Side-chain changes in a minibinder against a bacterial NTF2 family protein

The target, a bacterial nuclear transport factor 2 (NTF2) family protein: MSRPLSEILRLENRLMQADQNNDLRAIADLIAEDALISTPLGTTMRKSDVMDALLSAGESFFSRYERSELTLKEYASTIVVNCMIDLENASFSGLYRFTRVWTQIQGGWQVIAGNITARHEVVH

The starting binder, 90 residues long: MKTKKEEKREMIRKMYKQFGEPFREFLKEALESSSSSGIEVSDDMSAEELGELLLENDVIPSDEAAFSFYKKAGNAGLFAVANLIEKLRE

Folding the sequences together gives this model.
């Protein structure tokens, strides 16, 4: 595994922890100021929207937060990540596909774009 | 086997249990912004009452209302409300 791919895997793991622990510093460090993120609602979030949600939220608990189907593709100074996240808490369970675009800039790697798409359950 | 309406009712109850007042406010805002006539909403209605009105009137919360809820409820709220809205559209 290349050094950039190894670093991105480490940073991806940090983002997973941040989602589970409402870690504002990880989000502030790793999300580019002008990043664009598409949500399962079909809306676009900016970094400030993500930060507002984390500042406003109480404790967030997931009884299941499991990553699978992790793929990393390296393109010069850019790494595209795609994975599935299986989520569960008291009010819902669901399967979501995440795409993140990381770019290397002065001072390290940052996410410049992301997309979260729900996978539909089809079982009765 | 639960009906689709019973499933939606249970989802609403679980979301209120997890998210509390922000979720009750979300239901209220969704009803108040609805174009449906004859919906009476008051500040003292419970989440259960608001949920029943929402289901009876086939109200689909707007993406803006859902995003406002997300900002109060955090990342867990984003996924939960997106899932609820998808279910309501069935």
């Amino acid at each position: 595994m290349s050094r950039p791919l190894s670093e991105i895997l480490r940073l991806e793991n940090r983002l997973m922890q941040a989602d589970q622990n409402n870690d504002l510093r990880a989000i502030a460090d790793l999300i580019a100021e002008d990043a664009l993120i598409s949500t399962p609602l079909g809306t676009t979030m900016r970094k400030s929207d993500v930060m507002d949600a984390l500042l406003s939220a109480g404790e967030s608990f997931f009884s299941r937060y499991e990553r699978s189907e992790l793929t990393l593709k390296e393109y010069a100074s850019t790494i595209v990540v795609n994975c599935m996240i299986d989520l569960e808490n008291a009010s819902f369970s669901g399967l979501y596909r995440f795409t993140r675009v990381w770019t290397q800039i002065q001072g390290g790697w940052q996410v410049i774009a992301g997309n979260i798409t729900a996978r539909h359950e089809v079982v009765h | 086997m639960k009906t689709k309406k019973e499933e939606k009712r249970e989802m609403i109850r679980k979301m209120y249990k997890q998210f509390g007042e922000p979720f009750r406010e979300f239901l209220k805002e969704a009803l108040e912004s609805s174009s449906s006539s004859g919906i009476e909403v008051s500040d003292d209605m419970s989440a259960e009452e608001l949920g029943e009105l929402l289901l009876e009137n086939d109200v689909i919360p707007s993406d803006e209302a859902a995003f406002s809820f997300y900002k109060k409820a955090g990342n867990a709220g984003l996924f939960a409300v997106a899932n609820l809205i998808e279910k309501l559209r069935e």

The site includes a loop with target P40 and L41, neighboring strand residues T43 and M45, and a helix bearing D49, A53 and S56. Alongside lies a largely aromatic patch formed by target F62, L87, F92, Y96, F98 and I116, with N89, A90 and S91 nearby. The binder meets this surface with helices 1, 4 and 5.

All structures and outcomes here are computed, and none comes from an assay. Each step makes a mutation in the binder and compares the result with the parent sequence, meaning the best design up to that point.

Step 1. F19→Y is predicted to improve binding by a large margin. In helix 1, F19 only grazes target S91, whereas the tyrosine hydrogen-bonds to target N89. Binder Q18 loses its hydrogen bonds to S91, but binder F79 and N83 gain packing on target F62 and F92, respectively. The likely benefit is that the added hydroxyl reaches a polar partner while the aromatic ring is preserved. Y19 joins the parent sequence.

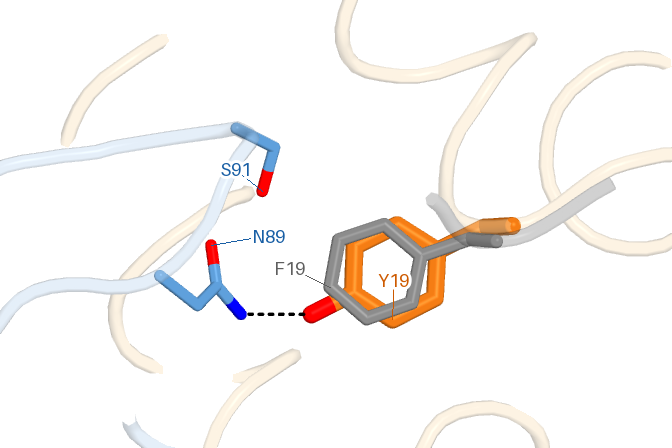
F19→Y beside target N89 and S91, with the old side chain in gray, the new one in orange and target residues in blue. The close-ups each come from a single predicted structure, whose polar contacts are dashed; the text goes by what most predictions agree on, which may be fewer bonds.

Step 2. With Y70→R, predicted affinity worsens sharply. The helix 4 tyrosine lies against target M45 and A53. Arginine keeps those contacts and adds packing and a backbone hydrogen bond at target D49. However, binder K71 loses its salt bridge and packing with D49, and binder L78 comes off target P40. The arginine may be displacing a well-placed lysine while covering the nonpolar surface less well than a ring. Y70 stays.

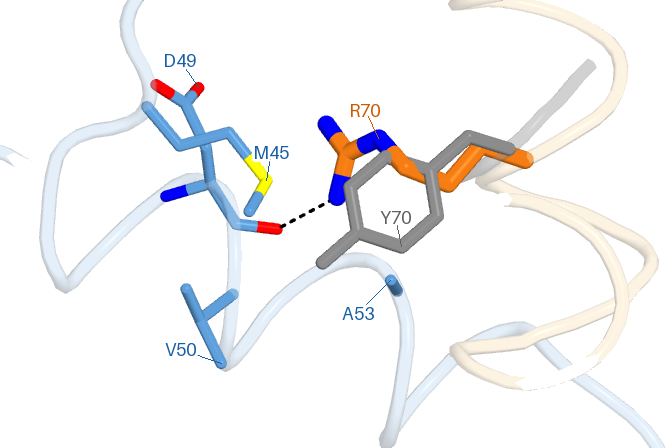
Y70→R with target M45, D49, V50 and A53.

Step 3. For A82→S, the computed verdict on binding is neutral. Both residues pack against target L41 from helix 5. Nearby contacts shuffle, with binder F67 trading target D49 for T43 and binder L78 trading L41 for M45. Serine seems small enough to fit here, but its hydroxyl finds no hydrogen bond to the target. The parent sequence keeps alanine.

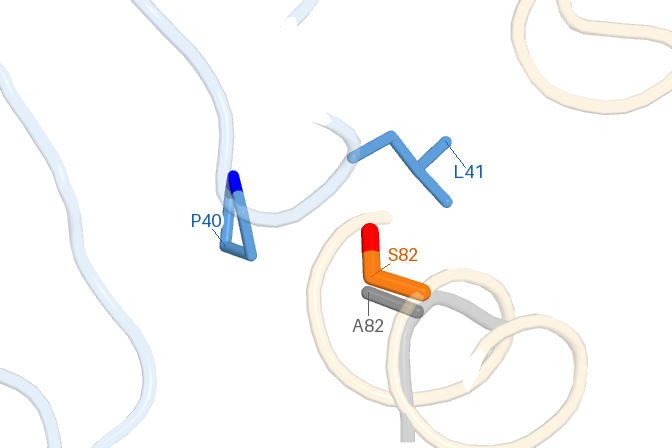
A82→S next to target P40 and L41.

Step 4. The K72→E mutant is classed as reducing predicted affinity. This helix 4 lysine only brushes target S56 and A57, and glutamate brushes S56 alone. Such marginal contacts don't explain the drop. Lysine's charge may suit the acidic residues on that target helix, but no salt bridge supports the idea. The mutation is dropped.

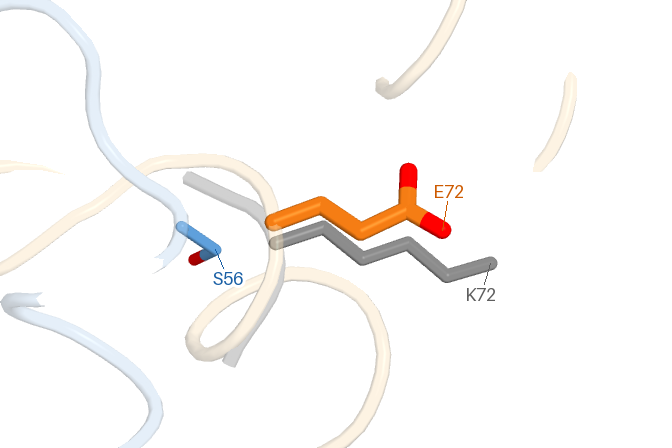
K72→E near target S56.

Step 5. L78→M weakens binding in the prediction. From helix 5, leucine packs against target T39, P40 and L41, while methionine holds T39 and P40 but lets go of L41. Both side chains are hydrophobic, so shape is the probable difference: leucine's forked end may fill this corner better than a flexible, unbranched chain. L78 is retained.

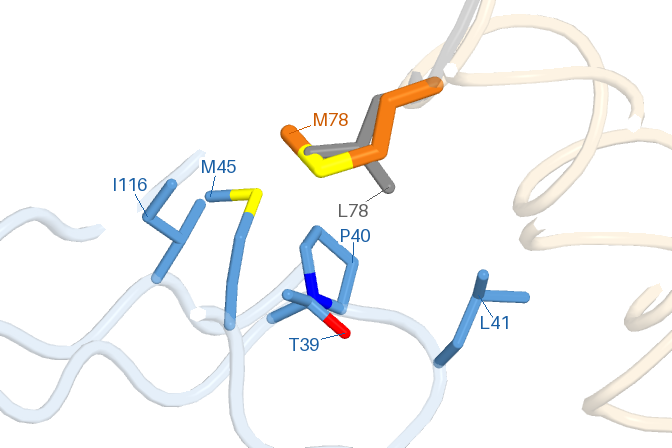
L78→M among target T39, P40, L41, M45 and I116.

Step 6. After Q18→N, predicted affinity is about the same. Glutamine in helix 1 rests on target S91. The shorter amide also rests there, hydrogen-bonds to it and reaches target A90, while binder N83 loses its packing on target F92. The changes may cancel, or an extra hydrogen bond may be worth little where water can supply the same thing. Q18 remains.

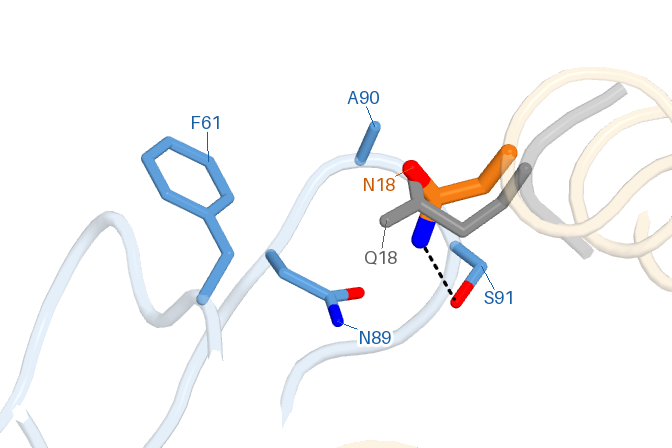
Q18→N with target F61, N89, A90 and S91.

Step 7. The modelled verdict on A66→E is strongly unfavorable. Alanine in helix 4 packs on target L41, and so does glutamate. Around it, binder L78 loses contact with L41 and binder I85 picks it up. My reading is that a longer, charged side chain crowds this hydrophobic contact and gains no partner for its carboxylate. The parent sequence is unchanged.

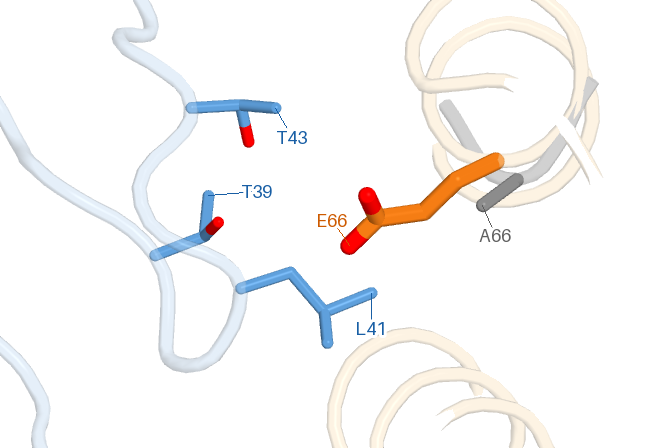
A66→E alongside target T39, L41 and T43.

Step 8. L78→T comes out as strongly affinity-reducing in the model. Leucine's packing on target T39, P40 and L41 disappears, and threonine makes no lasting contact with the target. Binder I85 gains L41, but binder A66 loses it, and binder K71 loses its salt bridge to target D49. A short, partly polar side chain probably cannot reach the loop, and its failure seems to unsettle helix 4 too. Leucine stays.

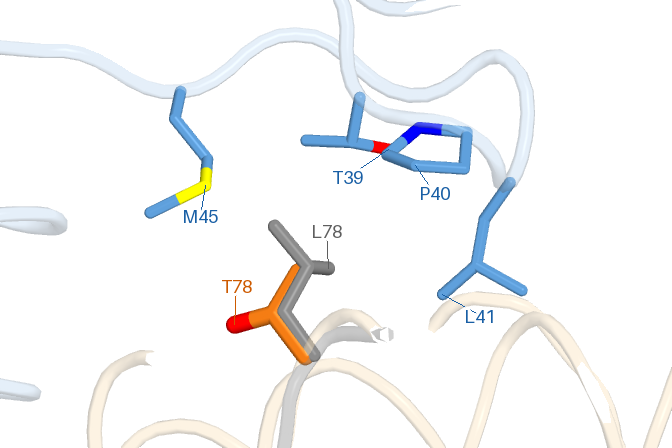
L78→T with target T39, P40, L41 and M45.

Step 9. D63→A is expected to improve binding. Aspartate in helix 4 sits against target T43, whereas alanine packs on target L41. Binder F67 also gains contacts with both L41 and T43. Removing a carboxylate that had no salt bridge to the target plausibly lets the helix settle onto this hydrophobic loop. A63 is carried forward, so the parent sequence now contains F19→Y/D63→A.

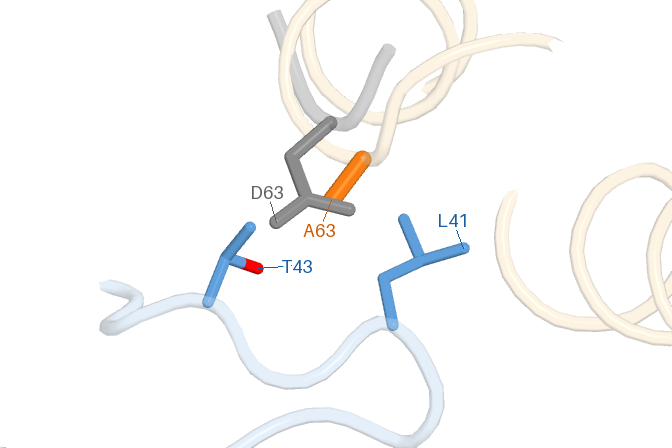
D63→A beside target L41 and T43.

Step 10. With K14→M, computed affinity holds steady. The helix 1 lysine makes only glancing contact with target A90 and S91, and methionine packs on A90. Neither the charge nor this small patch of added packing appears to matter much at the rim of the site. The mutation is not adopted.

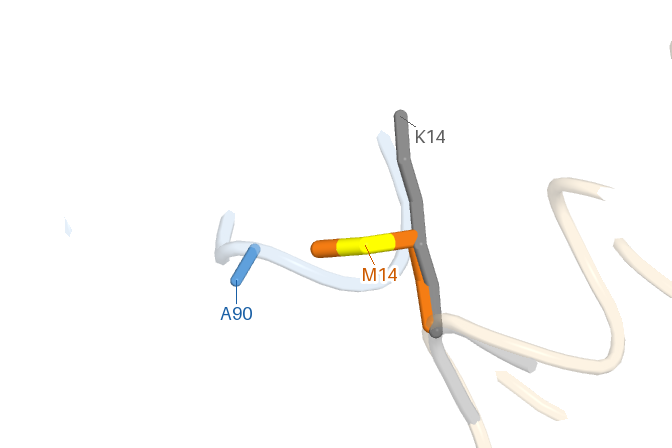
K14→M next to target A90.

Step 11. For F79→W, the predicted effect on binding is very unfavorable. From helix 5, phenylalanine nestles among target F62, L87, F92, Y96, F98 and I116, with its backbone hydrogen-bonded to Y96. Tryptophan keeps all of this and adds target P40, yet binder M15 loses target S91 and binder F67 loses target T43. The bigger ring may overfill the pocket and shift the binder, so touching more residues need not mean fitting better. F79 is kept.

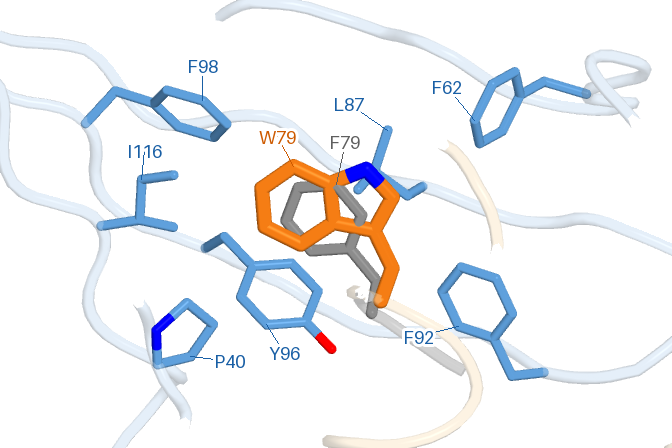
F79→W surrounded by target P40, F62, L87, F92, Y96, F98 and I116.

Step 12. The F67→E mutant falls into the class predicted to lower affinity. The helix 4 phenylalanine spans target L41, T43, M45 and D49, while glutamate touches only T43. Binder Y70 gains L41 and a hydrogen bond to T43 but leaves target A53, and binder L78 loses L41. Giving up a broad nonpolar face, and bringing negative charge near D49, probably costs more than the rearrangement recovers. F67 remains in place.

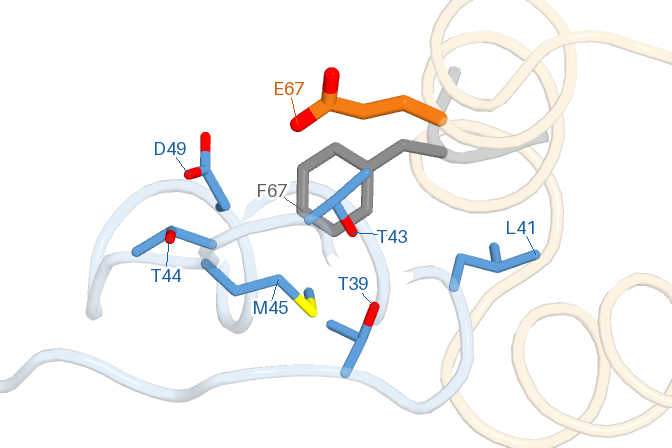
F67→E with target T39, L41, T43, T44, M45 and D49.

Step 13. L78→V is predicted to weaken binding substantially. In the current parent sequence, leucine packs on target P40 and L41, whereas valine touches T39 and L41 and misses P40. Binder M15, F67 and K71 also lose packing contacts. Valine is nonpolar but, like threonine, is short and branched at the β-carbon, which suits a helix poorly. Together with methionine, these results suggest that the position needs leucine's reach and shape both. L78 is retained.

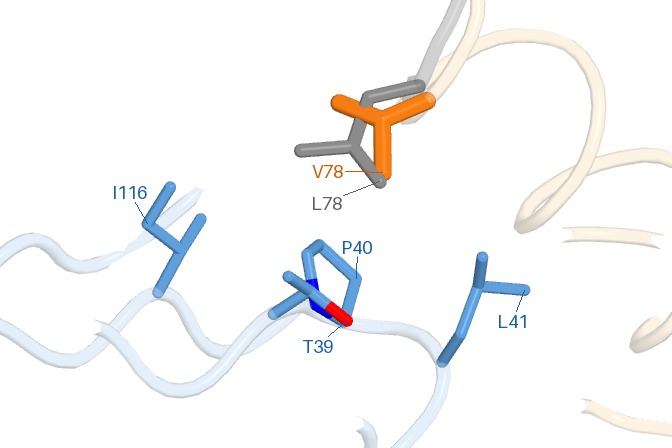
L78→V against target T39, P40, L41 and I116.

Step 14. Following E86→V, modelled affinity drops steeply. Both residues pack on target H120 from helix 5, and no other contact changes, so the contacts leave this result unexplained. Glutamate may complement the histidine electrostatically or support the helix better than valine, but both ideas are guesses. The parent sequence keeps E86.

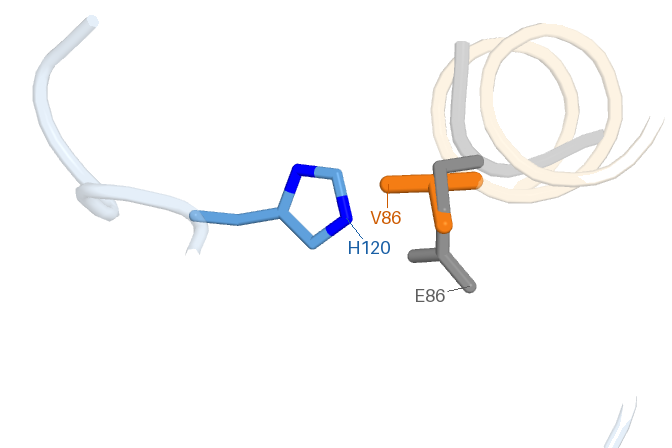
E86→V beside target H120.

Step 15. The computed verdict on K72→Y is unfavorable. Tyrosine skims target S56 and A57 just as lysine does. Binder F79 gains target P40, but binder F67 loses target L41, and neighboring binder K71 loses its packing and salt bridge with target D49. Since glutamate and tyrosine both fare worse, lysine may help indirectly, through its charge or the positioning of helix 4. K72 stays.

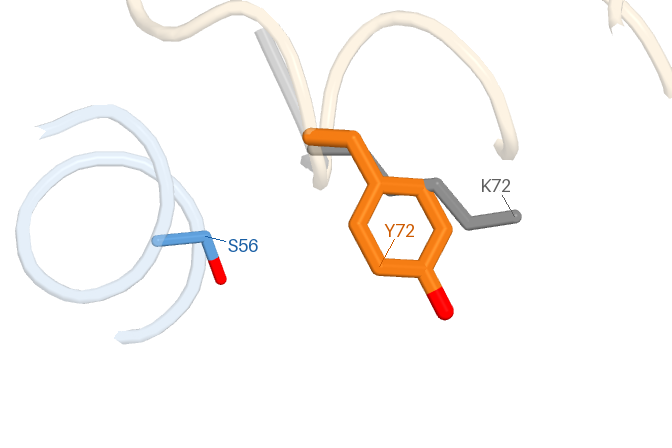
K72→Y near target S56.

Step 16. A66→S is classed as neutral for predicted affinity. Serine packs on target L41 as alanine does, and the only contact lost is between binder M15 and target S91. Compared with glutamate at this position, the result suggests that a little polarity is tolerable if the side chain remains small and uncharged. Alanine is kept.

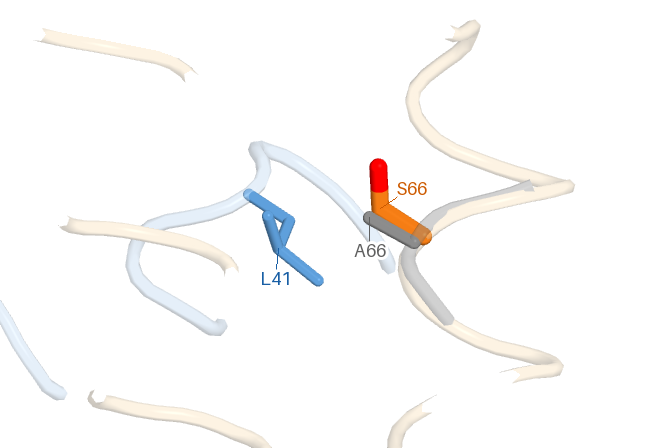
A66→S against target L41.

Step 17. A76→Q weakens modelled binding. The helix 5 alanine touches only target F62. Glutamine spreads over target S60, F61, F62 and N89, hydrogen-bonding to N89 and the backbone of F61, but binder F79 loses its contact with F62. The longer side chain may disturb the seating of F79, at a cost the new hydrogen bonds don't repay. The mutation is set aside.

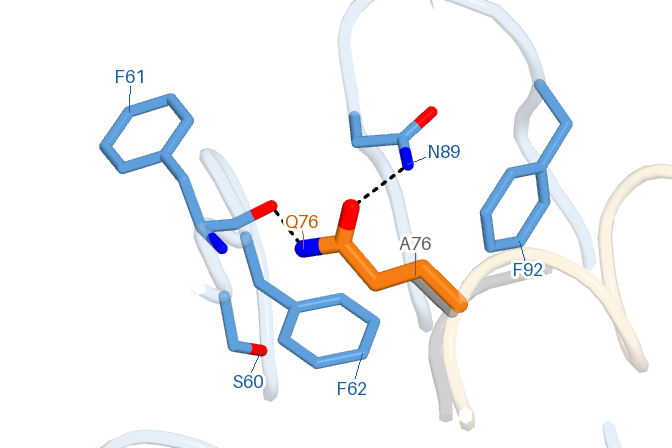
A76→Q with target S60, F61, F62, N89 and F92.

Step 18. With F79→I, predicted affinity falls by a large margin. Phenylalanine fills the pocket formed by target F62, L87, F92, Y96, F98 and I116, but the isoleucine variant cannot be placed on the target with confidence, so its contacts can't be interpreted. Given that tryptophan also fares badly, the pocket appears to favor a flat ring of phenylalanine's size. F79 stays.

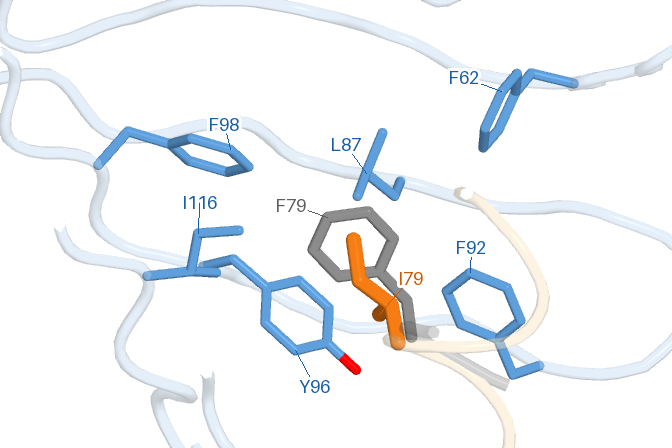
F79→I with target F62, L87, F92, Y96, F98 and I116.

The best design overall is F19→Y/D63→A, which has a confidently modelled interface and is predicted to bind far better than the starting binder.

Its sequence: MKTKKEEKREMIRKMYKQYGEPFREFLKEALESSSSSGIEVSDDMSAEELGELLLENDVIPSAEAAFSFYKKAGNAGLFAVANLIEKLRE

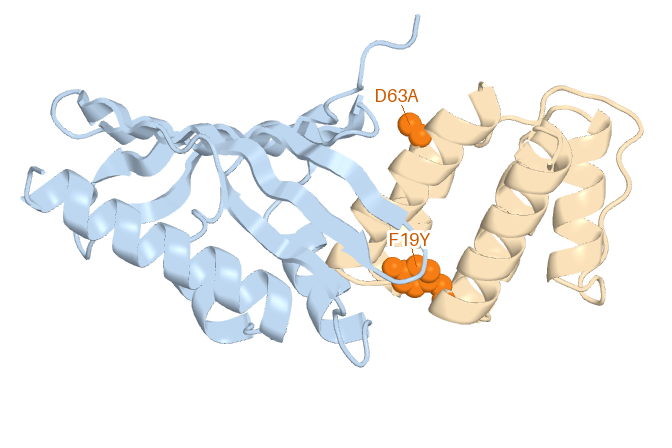
The whole final complex, with the target in pale blue, the binder in pale orange and the side chains that differ from the start as orange spheres.

So what does this target want from a binder? The predictions favor closely fitted hydrophobic residues at the center: binder F79 in the aromatic pocket, L78 against target P40 and L41, and F67 and Y70 over the surface around target M45. Around target L41, they favor small, uncharged side chains. Alanine beats aspartate at binder position 63, and alanine or serine serves at 66 and 82. Binder position 76, beside target F62, also does better with alanine than with glutamine.

Among the polar features, the predictions favor binder Y19 hydrogen-bonding to target N89, and retaining binder K72 and E86, although the reasons for those two are unclear. The salt bridge from binder K71 to target D49 looks worth protecting, since several poorer variants lose it, but K71 itself is never mutated. Binder positions 14 and 18 tolerate the replacements tried.

The predictions argue against acidic residues at binder positions 63, 66 and 67, arginine at 70, and changes in size or branching at 78 and 79. Extra contacts are not enough on their own, especially when they come at the expense of a neighbor that already fits.